Scientist: The target is the bacterial cysteine-rich protein YhjQ: MSKYSSCLEACQECAVACQNCLYQMAGMESSNDCPKCCIECAEICEQAVRVLARDSRYAEQYCQLCAEICDWCAEQCGEHDHEHCKKCAEACRECAEECRKMVGAAA

The starting design is an 81-residue minibinder: GASSSIRKALDEFIEALRAFRSGREPHIYFARQLLQILRRAEDLERLGDDDDDLEEIEREAKELLKELEERKKKMKKKKKS

A model of the two together, with the target as the first chain:
């Protein structure tokens, strides 16, 4: 039974949603940081999946950074009213929430 | 150990990074540097061979934290002026 399975799944879904958002926006002009935020968010989420799967002693540090980047990406994508942006923003919000649960110093 | 010292330095860096936001945007340059340091630290600990390399990573993290704090001071000065 994996303690991290909820967070791991959220990071996987977020990385996929960010990559799709990035692809759909290729060649489009954007008035905010999307899709730049999708690049950064996908990278950190992909690394978080590997780190959680290995039970890295740095898992908390990865999760803290991941939550910060995902919050930013959710805000930027959430300003757009396209289906891929809405899905990305939702995935980023869930990922940030799950990452914060992984941080043992939350109390 | 070297691992405990590195985690402590990284925690301080992350806290400083979270406290230093330009509006809604995280400071991506420092976030990318932190990510690289985390990757290298994990790789070196997995291999388990050289405490000197781990000490160098700790020093690098501390220098980046120092640079971040200097930028934080510049932002405070601009707001007051």
């Amino acid at each position: 039974m994996s303690k991290y399975s909820s967070c791991l799944e959220a990071c996987q879904e977020c990385a996929v949603a960010c990559q799709n958002c990035l692809y759909q926006m290729a060649g489009m002009e954007s008035s905010n940081d999307c899709p730049k935020c999708c690049i950064e968010c996908a990278e950190i989420c992909e690394q978080a999946v590997r780190v959680l799967a290995r039970d890295s002693r740095y898992a908390e540090q990865y999760c803290q950074l991941c939550a910060e980047i995902c919050d930013w990406c959710a805000e930027q994508c959430g300003e757009h009213d396209h289906e891929h942006c809405k899905k990305c923003a939702e995935a980023c919000r869930e990922c940030a929430e799950e990452c914060r649960k992984m941080v043992g110093a939350a109390a | 150990g070297a691992s405990s010292s590195i985690r402590k330095a990284l925690d301080e860096f992350i806290e400083a990074l979270r406290a230093f936001r330009s509006g809604r945007e995280p400071h991506i340059y420092f976030a990318r540097q932190l990510l690289q340091i985390l990757r290298r630290a994990e790789d070196l600990e997995r291999l388990g061979d050289d405490d000197d390399d781990l000490e160098e990573i700790e020093r690098e993290a501390k220098e980046l934290l120092k640079e971040l704090e200097e930028r934080k001071k510049k932002m405070k000065k601009k707001k007051k002026s």

Where do they meet?

Colleague: Binder helices 1 and 2 lie against a mostly helical target surface. Its Ile44, Tyr62, Leu65, Ile69 and Trp72 offer nonpolar packing, bordered by acidic Glu40, Glu43 and Glu68. Toward one end are Arg54 and a loop carrying Ser56, Arg57 and Tyr58. All structures and outcomes here are computed, so they are plausible but untested.

Scientist: With that design as the baseline, what about R24L+E25Q? In the binder's loop, Arg24 pairs with target Glu79, and Glu25 sits near the like-charged target Asp33.

Colleague: It is predicted to bind more weakly. Its placement is uncertain, but losing the salt bridge may outweigh relieving the repulsion.

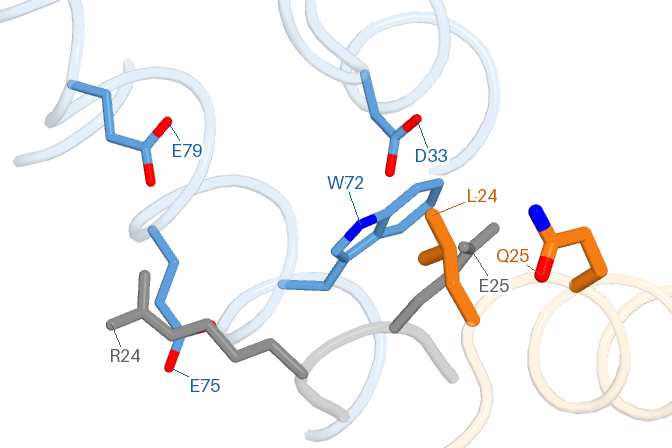
R24L+E25Q overlaid on the earlier pose near target Asp33 and Glu79, with old side chains gray, new ones orange and target residues blue. Only one of the repeated predictions is pictured each time, with dashes for its possible hydrogen bonds; the text goes by what most predictions agree on, which may be fewer bonds.

Scientist: And L38E+R46Y, on helix 2? Leu38 rests against target Tyr58, Gln61 and Tyr62, while Arg46 is near target Arg54.

Colleague: That is expected to reduce affinity sharply. No reliable arrangement emerges, though burying a charge among aromatic rings is a plausible cost.

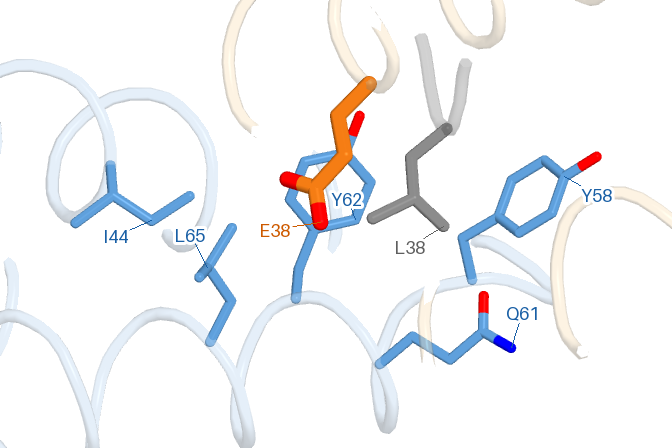
L38E beside target Tyr58, Gln61, Tyr62 and Leu65.

Scientist: R39Y+E45R? Binder Arg39 touches target Gln47 and Tyr62. Binder Glu45 pairs with target Arg57 and hydrogen-bonds to target Tyr58.

Colleague: Weaker binding is predicted, with the geometry unresolved. The new arginine may repel target Arg57.

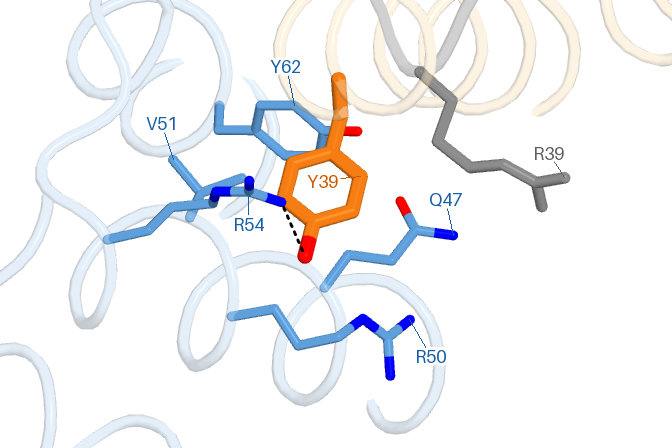
R39Y near target Gln47, Arg54 and Tyr62.

Scientist: Take I14Q+E42F. Ile14, on helix 1, meets target Gln61 and Gln64, and binder Glu42 hydrogen-bonds to target Ser56 and Tyr62.

Colleague: This design is predicted to bind much more weakly. Its contacts are unclear, but phenylalanine's ring cannot replace those hydrogen bonds.

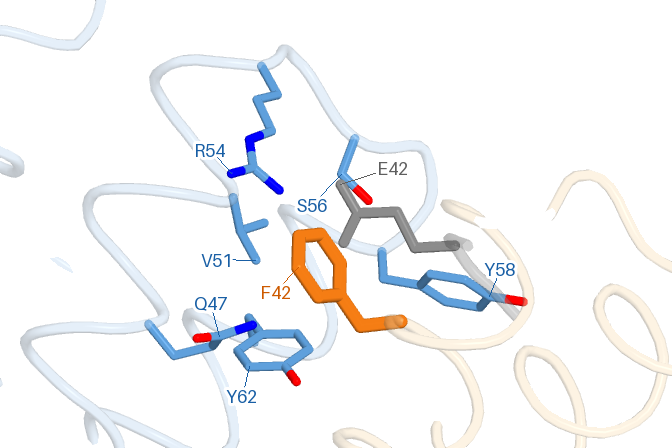
E42F near target Arg54, Ser56 and Tyr62.

Scientist: What of R7V+I28Y+R39F? Binder Arg7 lies by target Arg57 and Tyr58, binder Ile28 against target Glu40 and Trp72, and binder Arg39 against target Gln47 and Tyr62.

Colleague: Expected affinity falls steeply. The new rings might crowd the interface, but without a trustworthy structure that is a guess.

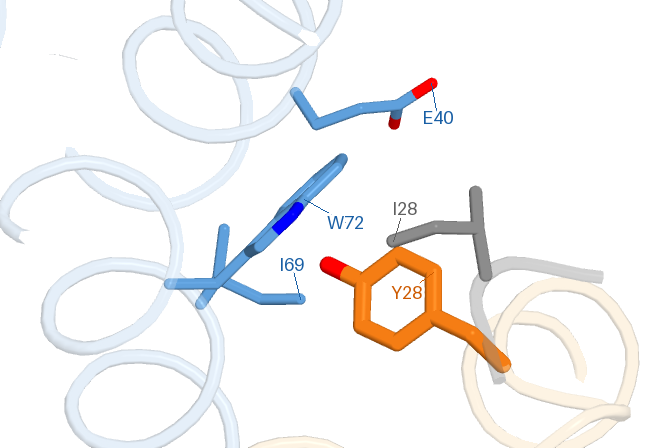
I28Y overlaid on the earlier pose, near target Glu40, Ile69 and Trp72.

Scientist: L35I+E45R? Binder Leu35 nestles among target Ile44, Tyr62 and Leu65, and binder Glu45 again gives up target Arg57.

Colleague: It is predicted to bind far more weakly, in no well-defined position. Isoleucine branches near the backbone and may fit poorly, adding to any charge repulsion.

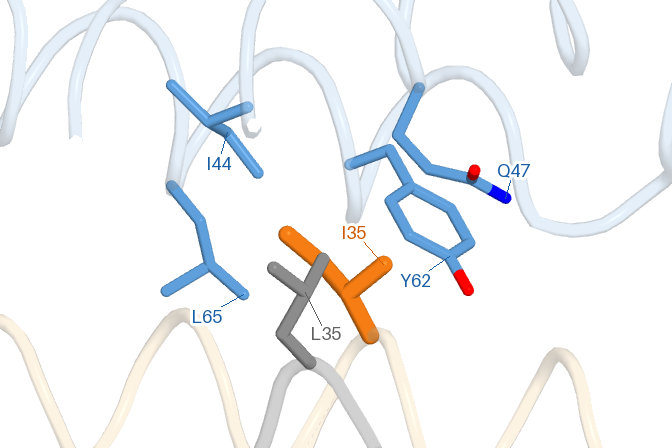
L35I among target Ile44, Tyr62 and Leu65.

Scientist: How about R18L+R32E? Binder Arg18 grazes target Gln64 and Glu68, while binder Arg32 bridges to target Glu40 and Glu43.

Colleague: They are expected to reduce affinity greatly. The docking is uncertain, but an acid facing those glutamates would probably turn attraction into repulsion.

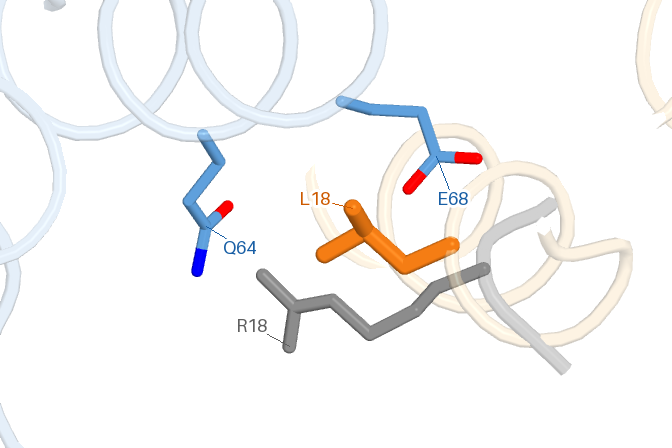
R18L near target Gln64 and Glu68.

Scientist: R7W+L35T? That changes the arginine beside target Arg57 and Tyr58, and the leucine against target Ile44, Tyr62 and Leu65.

Colleague: The prediction is weaker binding, without a dependable structure. Threonine may be too short to fill the leucine's place.

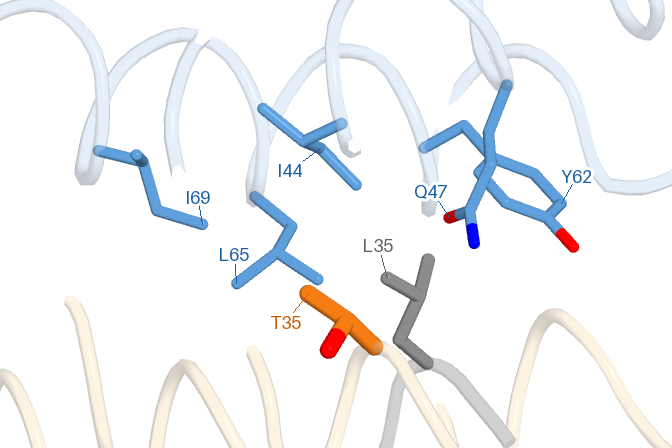
L35T near target Ile44, Tyr62 and Leu65.

Scientist: And D11N+E45G? Binder Asp11 hydrogen-bonds to target Gln61, and binder Glu45 engages target Arg57 and Tyr58.

Colleague: This pair is expected to reduce affinity. The new contacts can't be assigned, though glycine may loosen helix 2.

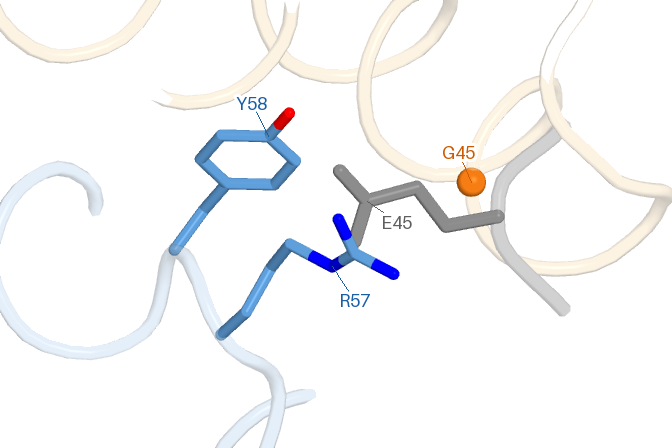
E45G beside target Arg57 and Tyr58.

Scientist: Consider H27Y+E42D+E45S, all on helix 2. His27 has no lasting contact, Glu42 bonds to target Ser56 and Tyr62, and Glu45 to target Arg57 and Tyr58.

Colleague: It is predicted to bind more tightly and becomes the baseline. Binder Tyr27 hydrogen-bonds to target Glu68 and leans on target Trp72. Binder Asp42 keeps the bond to target Ser56 and gains a salt bridge with target Arg54. Those gains may cover both ends of the site, though neither is isolated. Binder Ser45 only brushes target Tyr58, so the old salt bridge there seems dispensable.

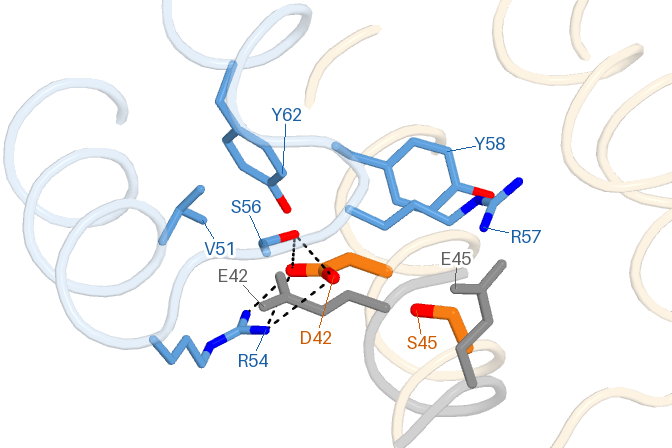
E42D+E45S near target Arg54, Ser56, Arg57 and Tyr58.

Scientist: From there, R21M+Y27F+D42T? Arg21, in the binder's loop, pairs with target Glu68 and Glu75. Binder Tyr27 also bonds to that Glu68, and binder Asp42 to target Arg54 and Ser56.

Colleague: The design is predicted to bind more weakly. Binder Met21 and Phe27 both touch target Trp72, and binder Thr42 hydrogen-bonds to target Tyr62. That apparently fails to repay the lost salt bridges and tyrosine hydroxyl.

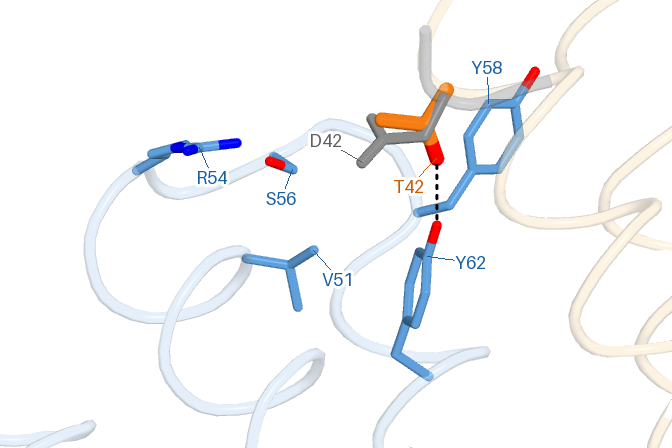
D42T near target Arg54, Ser56 and Tyr62.

Scientist: What about R21E+I28L+D42N? The same charged pairs are involved, plus binder Ile28 against target Glu40 and Trp72.

Colleague: These are expected to reduce affinity. Binder Glu21 finds no stable partner, and binder Leu28 keeps only target Trp72. Binder Asn42 holds target Ser56 but loses the bridge to target Arg54. Again, complementary charge seems to matter.

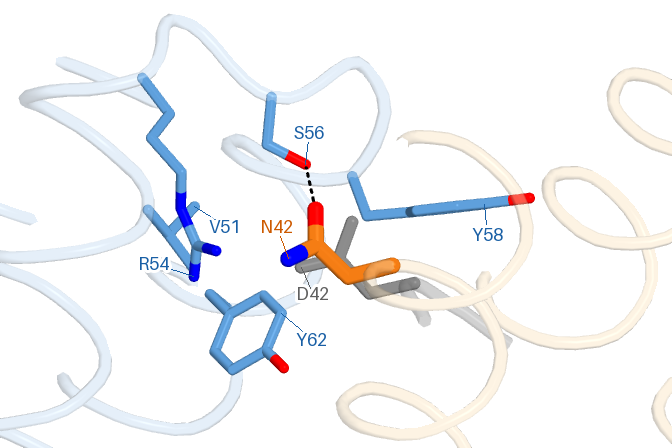
D42N near target Arg54 and Ser56.

Scientist: D11S+L35M? Binder Asp11 bonds to target Gln61, and binder Leu35 now touches target Glu43 and Leu65.

Colleague: The pair is expected to enhance affinity, so both mutations join the baseline. Binder Ser11 hydrogen-bonds to target Gln61 and Gln64. Flexible Met35 on the binder reaches target Glu40, Glu43, Ile44 and Ile69. Either change could let the helices seat more closely.

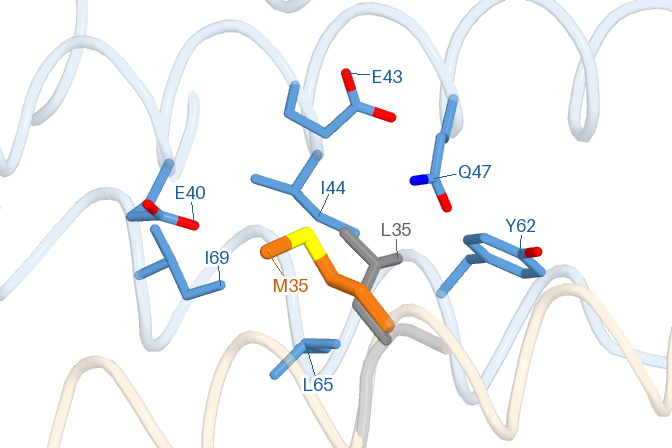
L35M among target Glu40, Glu43, Ile44 and Ile69.

Scientist: Then R24H+M35E? Binder Arg24 now touches target Asp33 and the backbone of target Ser31, and the methionine has the packing you just described.

Colleague: Predicted affinity is about the same, and the baseline stays. Binder His24 hydrogen-bonds to target Asp33, while binder Glu35 loses the packing and sits near the like-charged target Glu43. The contacts don't readily explain that tolerance, which cautions against crediting methionine alone.

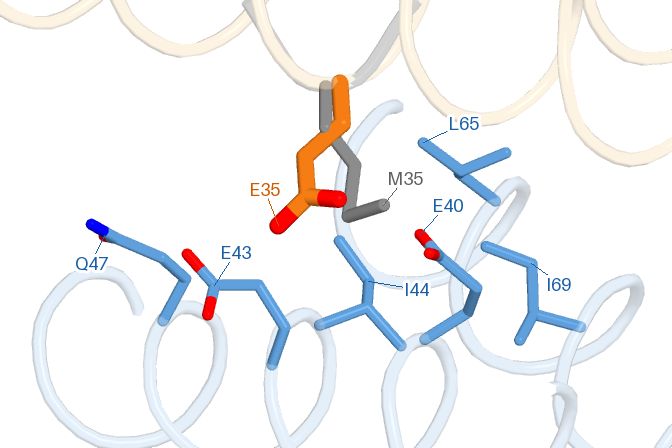
M35E near target Glu40, Glu43 and Ile44.

Scientist: How does I6F+R18S fare, on helix 1? Ile6 lies against target Tyr58, and Arg18 now forms a salt bridge with target Glu68.

Colleague: It is predicted to bind more tightly and takes over as the baseline. Binder Phe6 still meets target Tyr58, while binder Ser18 scarcely reaches target Glu68. Binder Arg7 gains a hydrogen bond to the backbone of target Arg57. Ring-to-ring packing may help, or helix 1 may simply settle better.

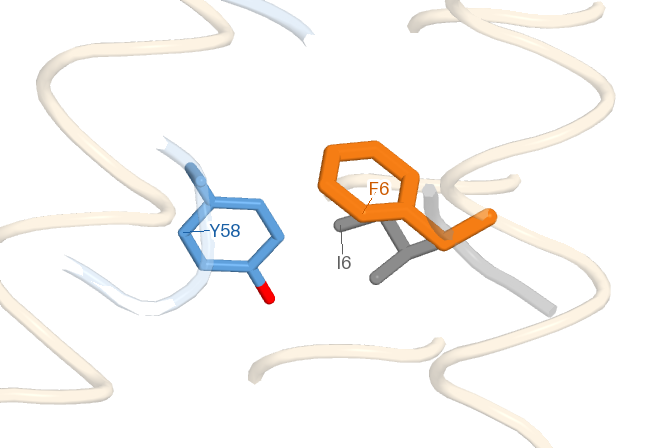
I6F beside target Tyr58.

Scientist: S3V+L38M+R46M? Binder Ser3 skims target Arg57 and Tyr58, binder Leu38 contacts target Gln61, Tyr62 and Leu65, and binder Arg46 lies against target Arg54.

Colleague: Binding is predicted to stay much the same, so none is kept. Binder Val3 touches target Arg57, and the methionines retain their predecessors' partners. Preserved packing may explain the result, and removing the like charge brings no evident net gain.

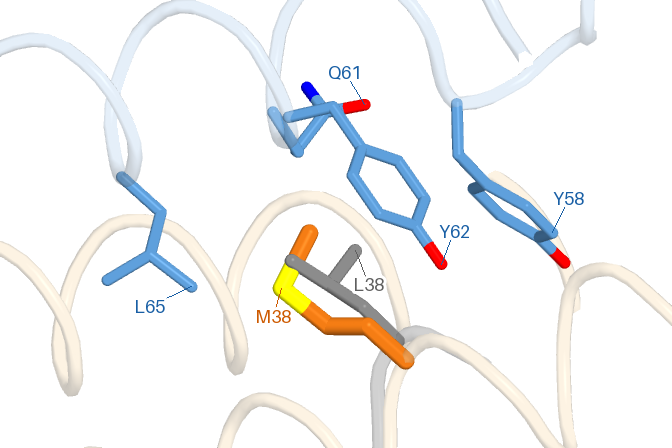
L38M among target Gln61, Tyr62 and Leu65.

Scientist: And F6Y+R32K+A41L? Binder Phe6 and Ala41 both touch target Tyr58, and binder Arg32 pairs with target Glu40.

Colleague: This one is predicted to bind far more weakly. Binder Lys32 keeps the salt bridge, and binder Tyr6 adds a hydrogen bond to target Tyr58. But the binder shifts, and helix 1 loses contacts with target Gln61 and Gln64. Extra bulk around that tyrosine, perhaps from binder Leu41, may displace it.

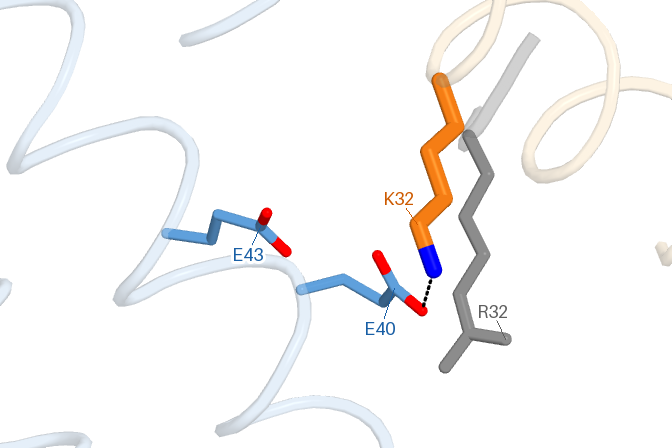
R32K near target Glu40 and Glu43.

Scientist: S3V+I14T? Binder Ser3 is just within reach of target Arg57 and Tyr58, and binder Ile14 rests on target Gln64, Leu65 and Glu68.

Colleague: Little change in affinity is expected, and the baseline holds. Binder Val3 meets target Arg57, and binder Thr14 keeps isoleucine's partners. A similarly branched side chain seems sufficient on this partly polar patch.

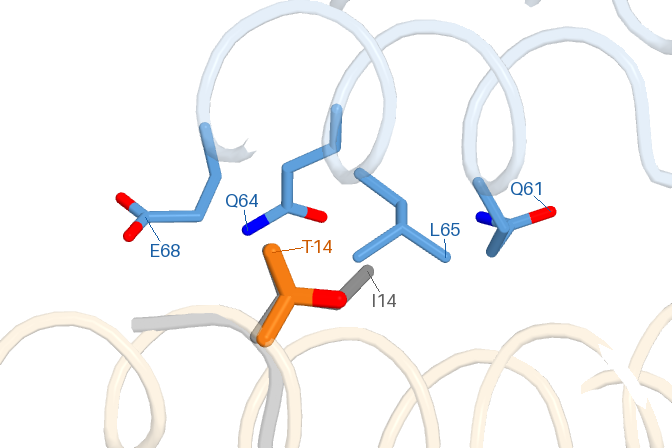
I14T near target Gln64, Leu65 and Glu68.

Scientist: What about S11H+I14W? Binder Ser11 hydrogen-bonds to target Gln64, beside that same isoleucine.

Colleague: They are expected to reduce affinity substantially. Binder Trp14 keeps the same neighbours, but binder His11 has no persistent contact. Binder Arg7 and Leu10 come off target Gln61, and binder Leu17 off target Glu68. The larger side chains probably prop helix 1 away.

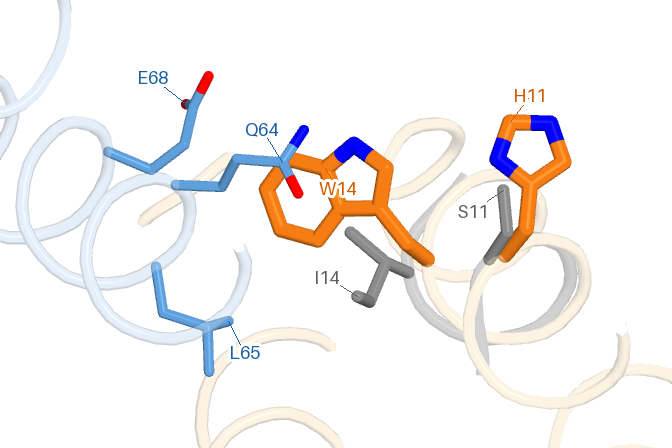
S11H+I14W near target Gln64, Leu65 and Glu68, with the old binder overlaid on the new pose.

Scientist: Which design comes out best overall?

Colleague: The one combining H27Y+E42D+E45S, D11S+L35M and I6F+R18S. It is predicted to bind much more tightly than the start, with a confidently modelled interface.

Its sequence is: GASSSFRKALSEFIEALSAFRSGREPYIYFARQLMQILRRADDLSRLGDDDDDLEEIEREAKELLKELEERKKKMKKKKKS

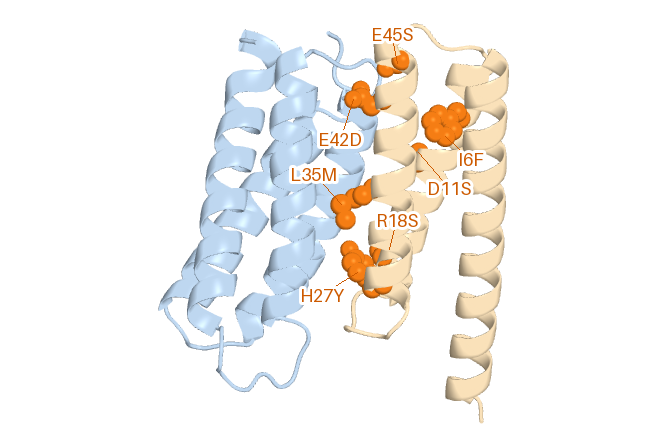
The final complex, with the target pale blue, the binder pale orange and side chains that differ from the start as orange spheres.

Scientist: So what does this target want from a binder?

Colleague: The predictions favor a nonpolar centre with matched charges around it, though grouped mutations leave individual credit uncertain. In the centre, binder Leu34 and leucine or methionine at 38 cover target Leu65. Methionine suits binder position 35, although glutamate there is tolerated alongside His24. The binder's Phe6 meets target Tyr58, and its Tyr27 and Ile28 meet target Trp72, with the tyrosine also bonding to target Glu68.

Around the edge, they favor positive binder residues at 21, 32 and 39 facing the target's acids, and aspartate at 42 facing target Arg54 and Ser56. Binder positions 11, 14 and 41 seem to need compact side chains.

They argue against bulk at those close approaches, an acid at binder position 38, arginine at 45, and removing or reversing the charges at 21, 32 and 42.